# Side-chain swaps in a nanobody against an Asp23/Gls24 family protein

The target was an Asp23/Gls24 family envelope stress response protein from Pseudonocardiaceae.

Target sequence: MPTTDRSPTEQLSEHIGDAVRGHPAVLRAHGGAFGEIASHLPGRQVTGVRVAEDGAVEIGVVALLDRPLPETAAELRDLVREAAGPVPVHITIAEVELPGDVQEDR

Starting nanobody (both chains numbered sequentially): QVQLVESGGGSVQAGGSLRLSCAASGYTNSVLAYGWFRQAPGKEREGVAALDLINEKTYYADSVKGRFTVSLDNAKNTVYLQMNSLKPEDTALYYCAAMVQASDELLSPSSYGYWGQGTQVTVSA

In silico complex, binder last:
Amino acid sequence: MPTTDRSPTEQLSEHIGDAVRGHPAVLRAHGGAFGEIASHLPGRQVTGVRVAEDGAVEIGVVALLDRPLPETAAELRDLVREAAGPVPVHITIAEVELPGDVQEDR
Amino acid sequence: QVQLVESGGGSVQAGGSLRLSCAASGYTNSVLAYGWFRQAPGKEREGVAALDLINEKTYYADSVKGRFTVSLDNAKNTVYLQMNSLKPEDTALYYCAAMVQASDELLSPSSYGYWGQGTQVTVSA
Repeated sequence: MPTTDRSPTEQLSEHIGDAVRGHPAVLRAHGGAFGEIASHLPGRQVTGVRVAEDGAVEIGVVALLDRPLPETAAELRDLVREAAGPVPVHITIAEVELPGDVQEDR
Repeated sequence: QVQLVESGGGSVQAGGSLRLSCAASGYTNSVLAYGWFRQAPGKEREGVAALDLINEKTYYADSVKGRFTVSLDNAKNTVYLQMNSLKPEDTALYYCAAMVQASDELLSPSSYGYWGQGTQVTVSA
């Protein structure tokens, strides 16, 4: 009998979240304009990841704007598919930050 | 920050075709989607076609599906609207727009922050 605080679906949501947050252009997860991009788990949630009943994955992020955003999106899609398999992926880049905002210390 | 310049408008008889172009320049790395909109005299601006660059999806108003095609040439930063089987009802001032803040409403004018000056399309019976 498995001893689980997490179901396989909960483990998948967390795994996807970890993969996405590991991308160098992802500054943080983002839940969408209304908090709709989230996985609601017992006692917590994974912000910025939603796994639909049909297996489709939606992610939301705040991204660093150091390259064309479609390039960052393509890389994120690959990371999600590495974690979740060949499923449809929808990416919301909810906010962006410029490199200068991090490097303005002159 | 994003400048958009439309071209390719003109007069054509019903059943004809036109291709509109929209040259994008400036800080285009931030663009999430491009949209084409139109406004006929006395009407509100309405969405015609949109290209979601992040999710690689296209959107069309029901009135133009099967007749209009939106596309992007990345090398030229130029968005096209191919308009076939034109009808007098397509007569309008056509605008190109760029989305830089995410929205699920790709055909809503309120989702777009940067706009061109428009190009006139006139379709005679």

All structures and changes in binding described here were computed, not measured at the bench.

## 1. L32F + V100T

Swapping L32F in CDR1 together with V100T in CDR3 improved predicted binding. The binder's L32 had rested against target L69, and the larger phenylalanine reached both L69 and I93. Neither valine nor threonine at binder position 100 made a lasting contact. Elsewhere, binder A102 picked up target A94, while binder I54 lost target P70 and A73.

Fuller coverage of a hydrophobic patch is a plausible explanation, but the swaps came together, so neither can take the credit. This variant became the parent sequence.

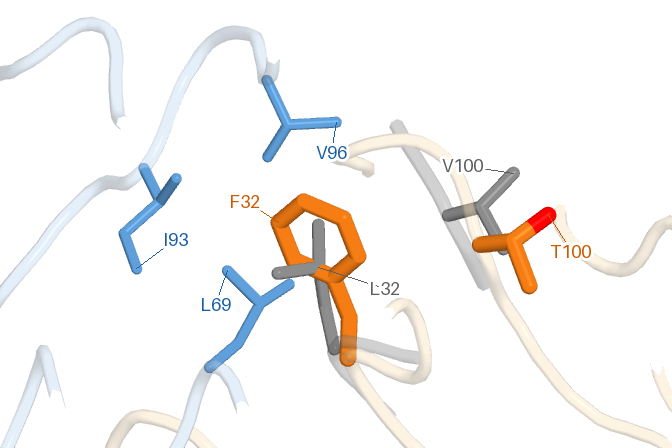
L32F + V100T near target L69, I93 and V96, with old side chains in gray, new ones in orange and target residues in blue. In every panel, a dashed line is a polar contact in that particular model; the text counts only contacts that most of the models share.

## 2. F32I

With F32I, predicted binding was essentially unchanged. Isoleucine kept target L69 but no longer reached I93. Binder A102 lost target A94, and binder I54 regained target P70 and A73. These shifts may have offset one another, suggesting that an aromatic ring was not essential here. The parent sequence kept F32.

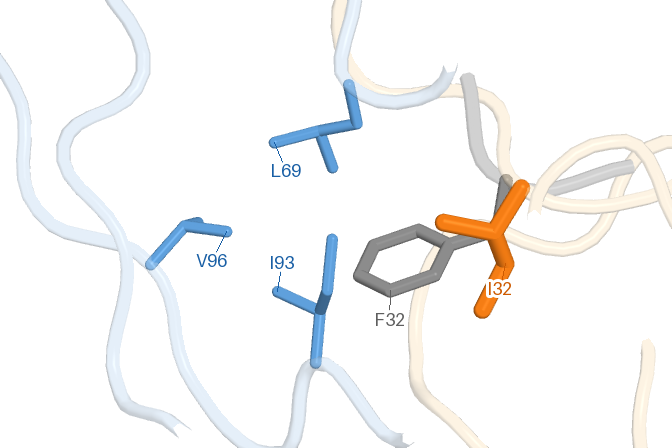
F32I beside target L69, I93 and V96.

## 3. A102S

The CDR3 swap A102S left predicted affinity about where it was. Serine lay against target A94 just as alanine had, and its hydroxyl found no hydrogen-bonding partner on the target. Either small side chain seemed acceptable, and A102 stayed.

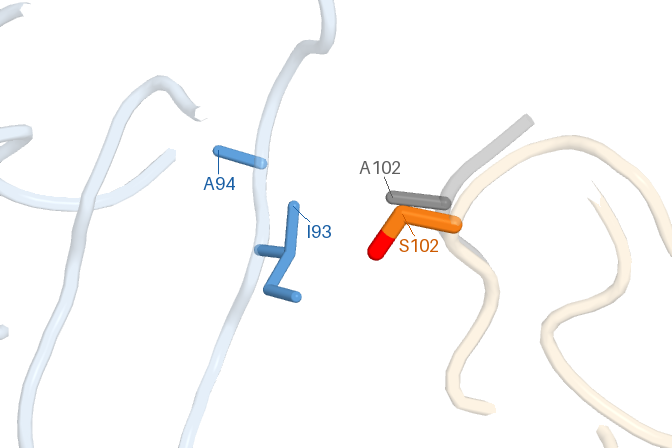
A102S beside target I93 and A94.

## 4. L53W

L53W, in CDR2, produced a large predicted loss. Leucine and tryptophan both sat against target P70, so the contacts alone did not explain it. The bulky indole may have been hard to accommodate, and it gained no new partner. The parent sequence retained L53.

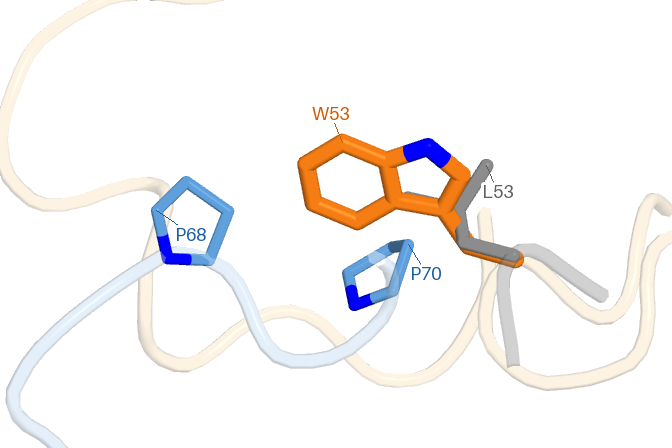
L53W beside target P68 and P70.

## 5. I54L

The modelled interaction got weaker with I54L, also in CDR2. Isoleucine had touched target L69, I91 and I93, while its backbone hydrogen-bonded to target R77. Leucine preserved most of this but traded the strand residue I91 for the helix residue A73.

The two side chains are isomers that branch at different carbons, so shape probably mattered as well as hydrophobicity. I54 was kept.

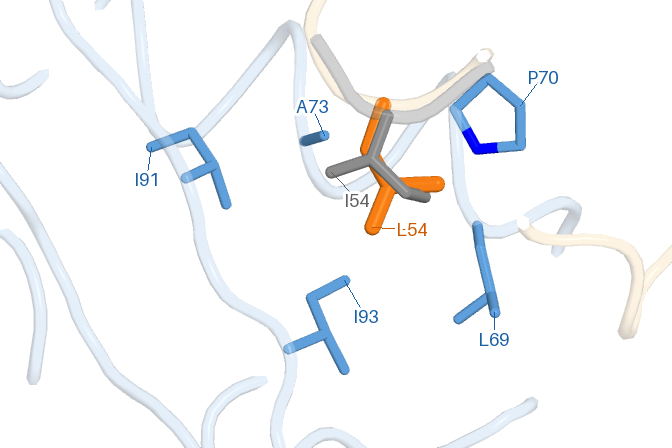
I54L among target L69, P70, A73, I91 and I93.

## 6. Y27A + N55H

Combining Y27A in CDR1 with N55H in CDR2 made the nanobody much less likely to bind, by the model. The variant could not be placed reliably, leaving only the old contacts to interpret.

Binder Y27 had leaned on target L65 and hydrogen-bonded to its backbone. Binder N55 had hydrogen-bonded to target R77, H90 and the backbone of I91, while also nestling against H90 and I91. Alanine removed a ring and histidine changed the polar geometry, and either could have been costly. Both swaps were dropped.

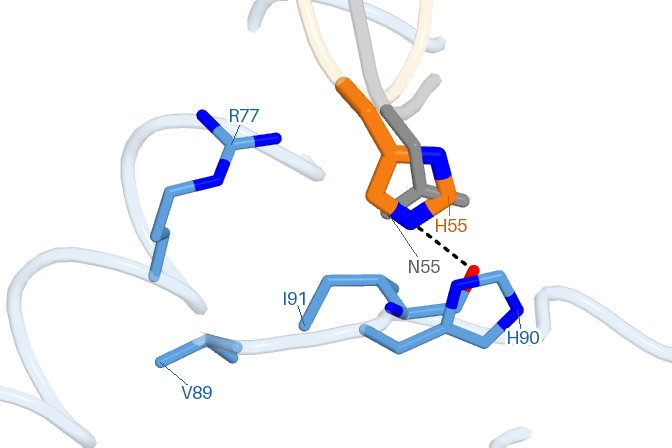
The N55H swap beside target R77, V89, H90 and I91.

## 7. Y27V + S30V

Predicted affinity was far lower for the CDR1 pair Y27V + S30V. Binder S30 had only grazed target L65 and L69, and valine there settled against L65. Valine at position 27, however, held no consistent contact, giving up the tyrosine's packing and hydrogen bond. Binder N29 also lost target R67, and binder A102 lost target A94.

Removing the tyrosine may have loosened the loop, though its effect was not isolated. The parent sequence stood.

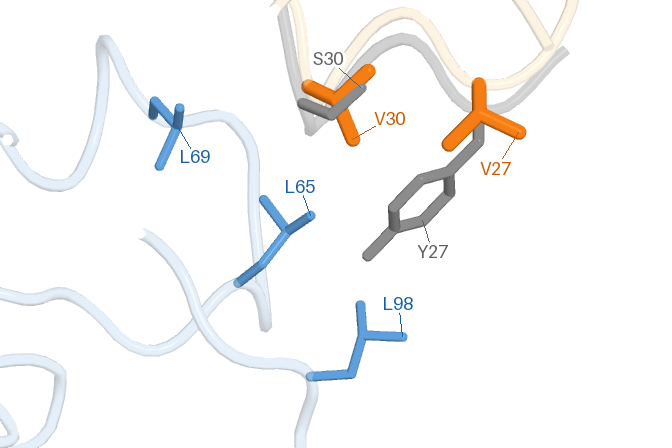
Y27V + S30V near target L65, L69 and L98.

## 8. N55L + A102V

N55L + A102V sharply reduced predicted binding. No dependable pose emerged. Leucine resembles asparagine in size, but its side chain cannot hydrogen-bond to target R77, H90 or the I91 backbone. Valine also added bulk where binder A102 had met target A94. The missing polar group was a likely cause, although the valine may have contributed. Neither swap was retained.

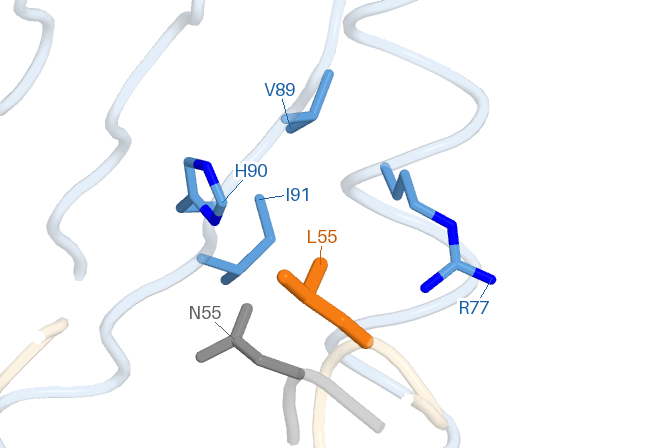
The N55L swap beside target R77, V89, H90 and I91.

## 9. S30D

The single CDR1 swap S30D gave a predicted gain. Where serine had merely brushed target L65 and L69, aspartate sat against L65. No salt bridge appeared, so the closer fit may have mattered, but the contacts did not reveal whether the charge helped. This variant became the parent sequence, carrying L32F + V100T + S30D.

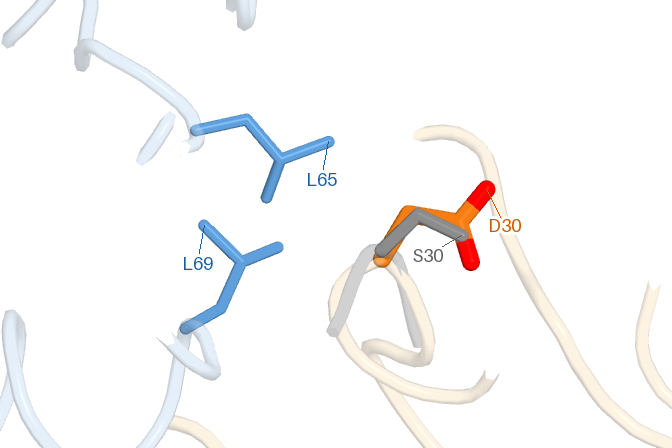
S30D beside target L65 and L69.

## 10. L53M + N55D

With L53M + N55D, the modelled interaction got much weaker. The variant's position on the target was uncertain. Methionine replaced the leucine that had covered target P70 with a more flexible chain.

Aspartate might seem a natural partner for target R77, but unlike asparagine, its charged side chain cannot donate a hydrogen bond. That could have disrupted the network around target H90 and I91, though the methionine's share was unknown. The pair was discarded.

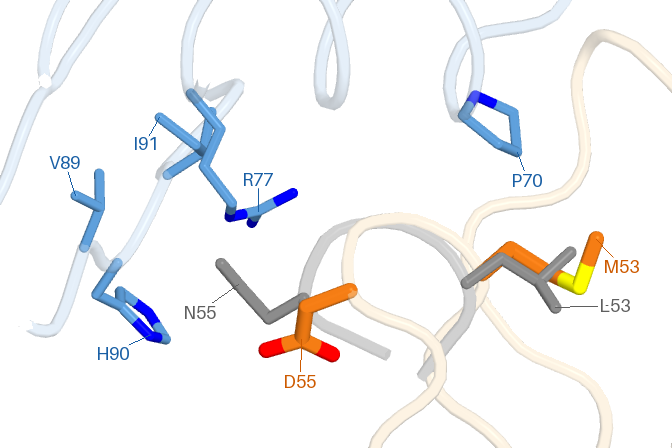
L53M + N55D laid onto the parent sequence's pose, near target P70, R77, V89, H90 and I91.

## 11. I54F + N55F

A large predicted loss followed I54F + N55F. The model offered no trustworthy arrangement of the complex. Two adjacent rings replaced the isoleucine that had fitted against target L69, I91 and I93 and the asparagine that had bonded to R77, H90 and I91. Crowding, lost hydrogen bonds or both could have been responsible. The parent sequence was unchanged.

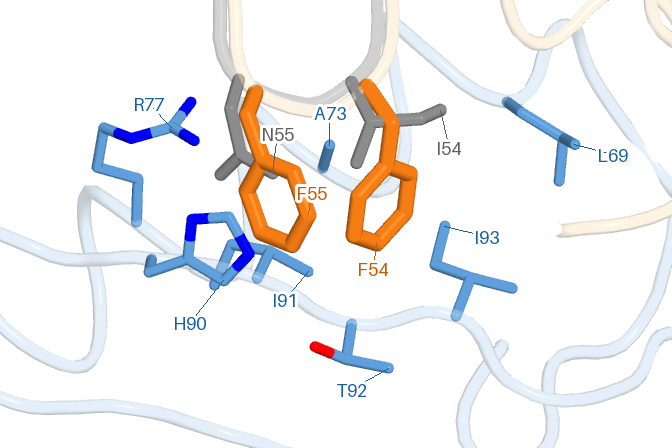
I54F + N55F overlaid on the parent sequence's pose, with target L69, A73, R77, H90, I91, T92 and I93.

## 12. N55S

N55S alone lowered predicted affinity greatly. Serine kept none of the asparagine's contacts in any sustained way, and binder Y27 also came away from target L65. Although polar, serine was probably too short to span target R77, H90 and I91. This single swap showed that changing position 55 was enough to undermine the modelled interface, and N55 stayed.

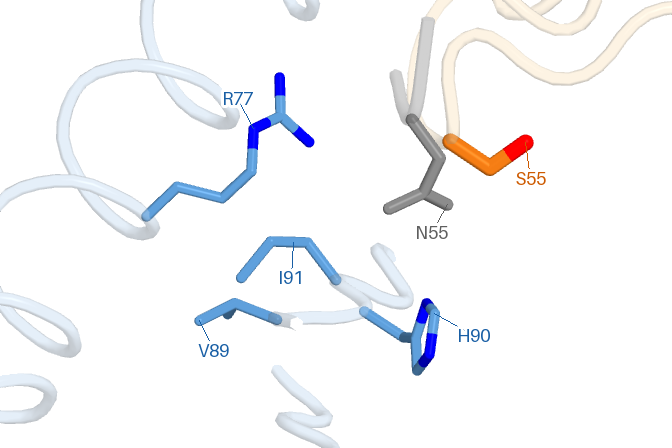
N55S beside target R77, V89, H90 and I91.

## 13. Y27D + N55L

The Y27D + N55L variant was far less likely to bind, by the model. Its placement was too uncertain to assign contacts. Aspartate removed the ring that had rested on target L65, and leucine again removed the amide facing target R77, H90 and I91. Since N55L had also accompanied a large predicted loss in variant 8, the result said little about Y27D itself. Neither swap was carried forward.

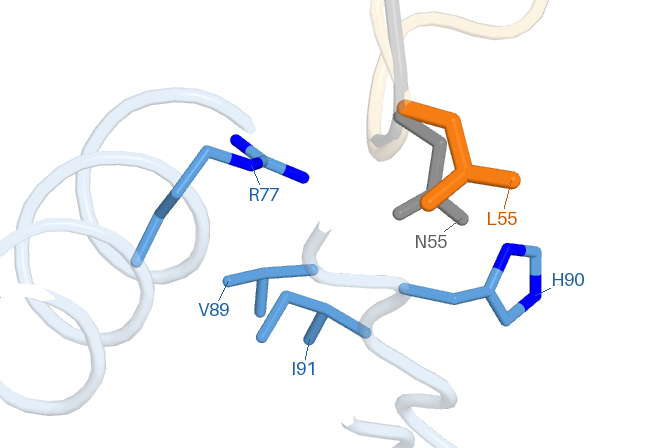
The N55L swap superimposed on the parent sequence's pose, beside target R77, V89, H90 and I91.

## 14. N55E

Predicted binding was greatly reduced by N55E. Yet glutamate formed a salt bridge with target R77, kept hydrogen bonds to H90 and the I91 backbone, and still lay against H90. Only the packing against I91 disappeared.

These contacts did not account for so large a change. The extra length or the cost of burying a charge may have outweighed the salt bridge. The parent sequence kept its asparagine.

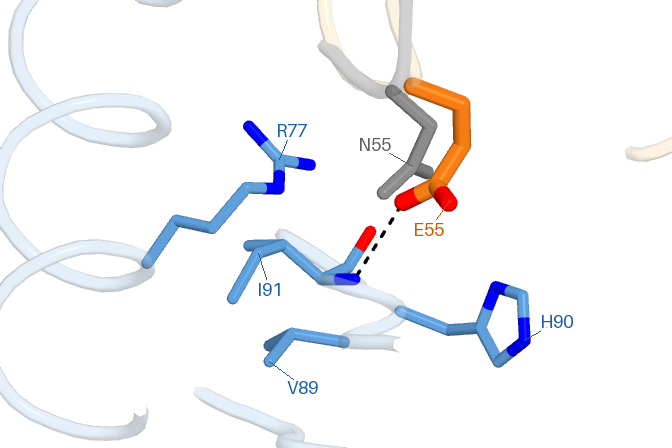
N55E beside target R77, V89, H90 and I91.

## 15. D30Q + N55D

D30Q + N55D brought a steep predicted loss. No convincing complex was found. Glutamine lengthened and neutralized the side chain beside target L65, while aspartate replaced the amide facing target R77, H90 and I91. The result matched the other position 55 variants, so it could not show whether Q30 was tolerated. Both swaps were set aside.

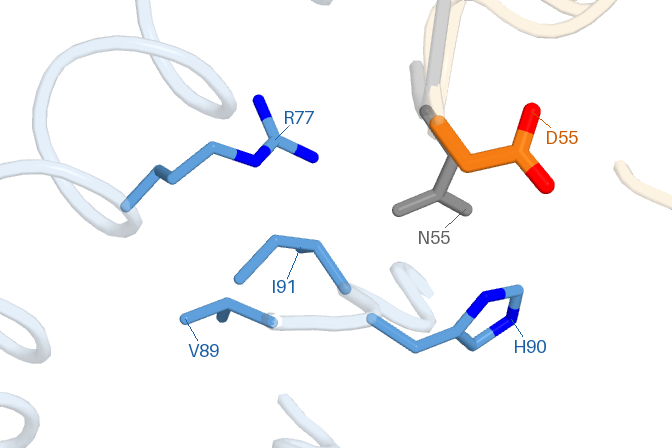
The N55D swap placed on the parent sequence's pose, beside target R77, V89, H90 and I91.

## 16. F32H + L53Y

The modelled interaction became far weaker with F32H + L53Y. The binding orientation was unresolved. Histidine made position 32 more polar where phenylalanine had covered target L69 and I93. Tyrosine put a large ring at the position facing target P70, as tryptophan had in variant 4. Either change could have spoiled the nonpolar fit, and neither was kept.

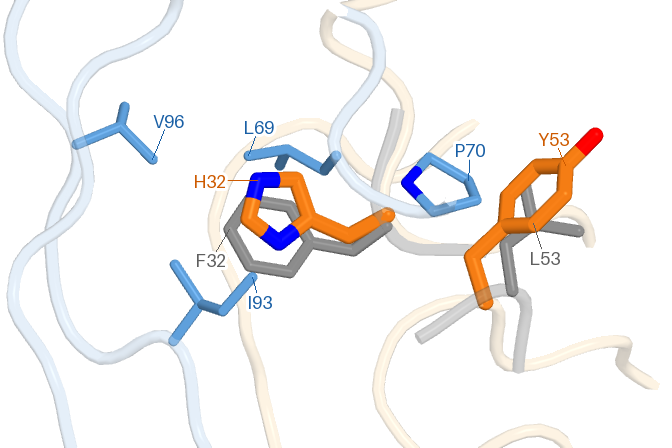
F32H + L53Y laid onto the parent sequence's pose, near target L69, P70, I93 and V96.

## 17. N29K + I54D

For N29K + I54D, predicted affinity was much lower. Again, no reliable pose was obtained. Binder N29 in CDR1 had lain against target R67 and P68, with a backbone-to-backbone hydrogen bond to L69. Lysine could have introduced repulsion from R67, while aspartate at position 54 could have forced a charge against target L69, I91 and I93. The two effects could not be separated, and the parent sequence remained.

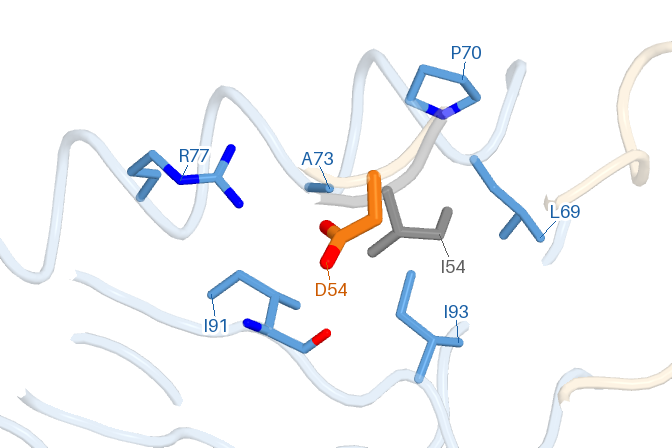
The I54D swap overlaid on the parent sequence's pose, with target L69, P70, A73, R77, I91 and I93.

## The resulting design

Variant 9, carrying S30D + L32F + V100T, was the best overall, with higher predicted affinity than the starting nanobody and a confidently modelled interface.

Final sequence: QVQLVESGGGSVQAGGSLRLSCAASGYTNDVFAYGWFRQAPGKEREGVAALDLINEKTYYADSVKGRFTVSLDNAKNTVYLQMNSLKPEDTALYYCAAMTQASDELLSPSSYGYWGQGTQVTVSA

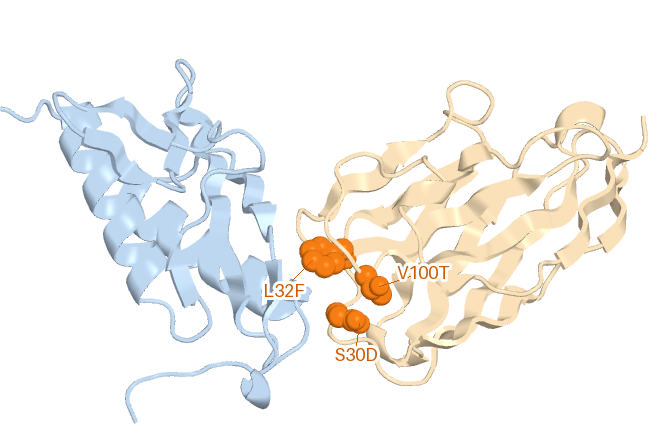
The final complex, with the target in pale blue, the binder in pale orange and side chains that differ from the start as orange spheres.

## What this target wants from a binder

The predictions most clearly favored asparagine at binder position 55, where a compact, neutral amide bonded to target R77, H90 and the I91 backbone. Every variant that replaced it showed a large predicted loss, including the isolated serine and glutamate swaps.

Around target L69, P70, I91 and I93, the model favored well-fitted hydrophobic side chains on the binder: isoleucine over leucine at 54, leucine over tryptophan at 53, and phenylalanine or isoleucine at 32.

Along the target's L65–L69 stretch, it preferred aspartate to serine at binder position 30. Binder Y27 and N29 also supported this edge, although neither was changed alone. Alanine or serine suited binder position 102 beside target A94, and position 100 made no lasting contact.

The predictions argued against replacing N55, even to gain a salt bridge, and against large rings at binder position 53. On the weaker evidence of paired swaps, they also discouraged removing Y27 or putting polar or charged groups at binder positions 32 and 54.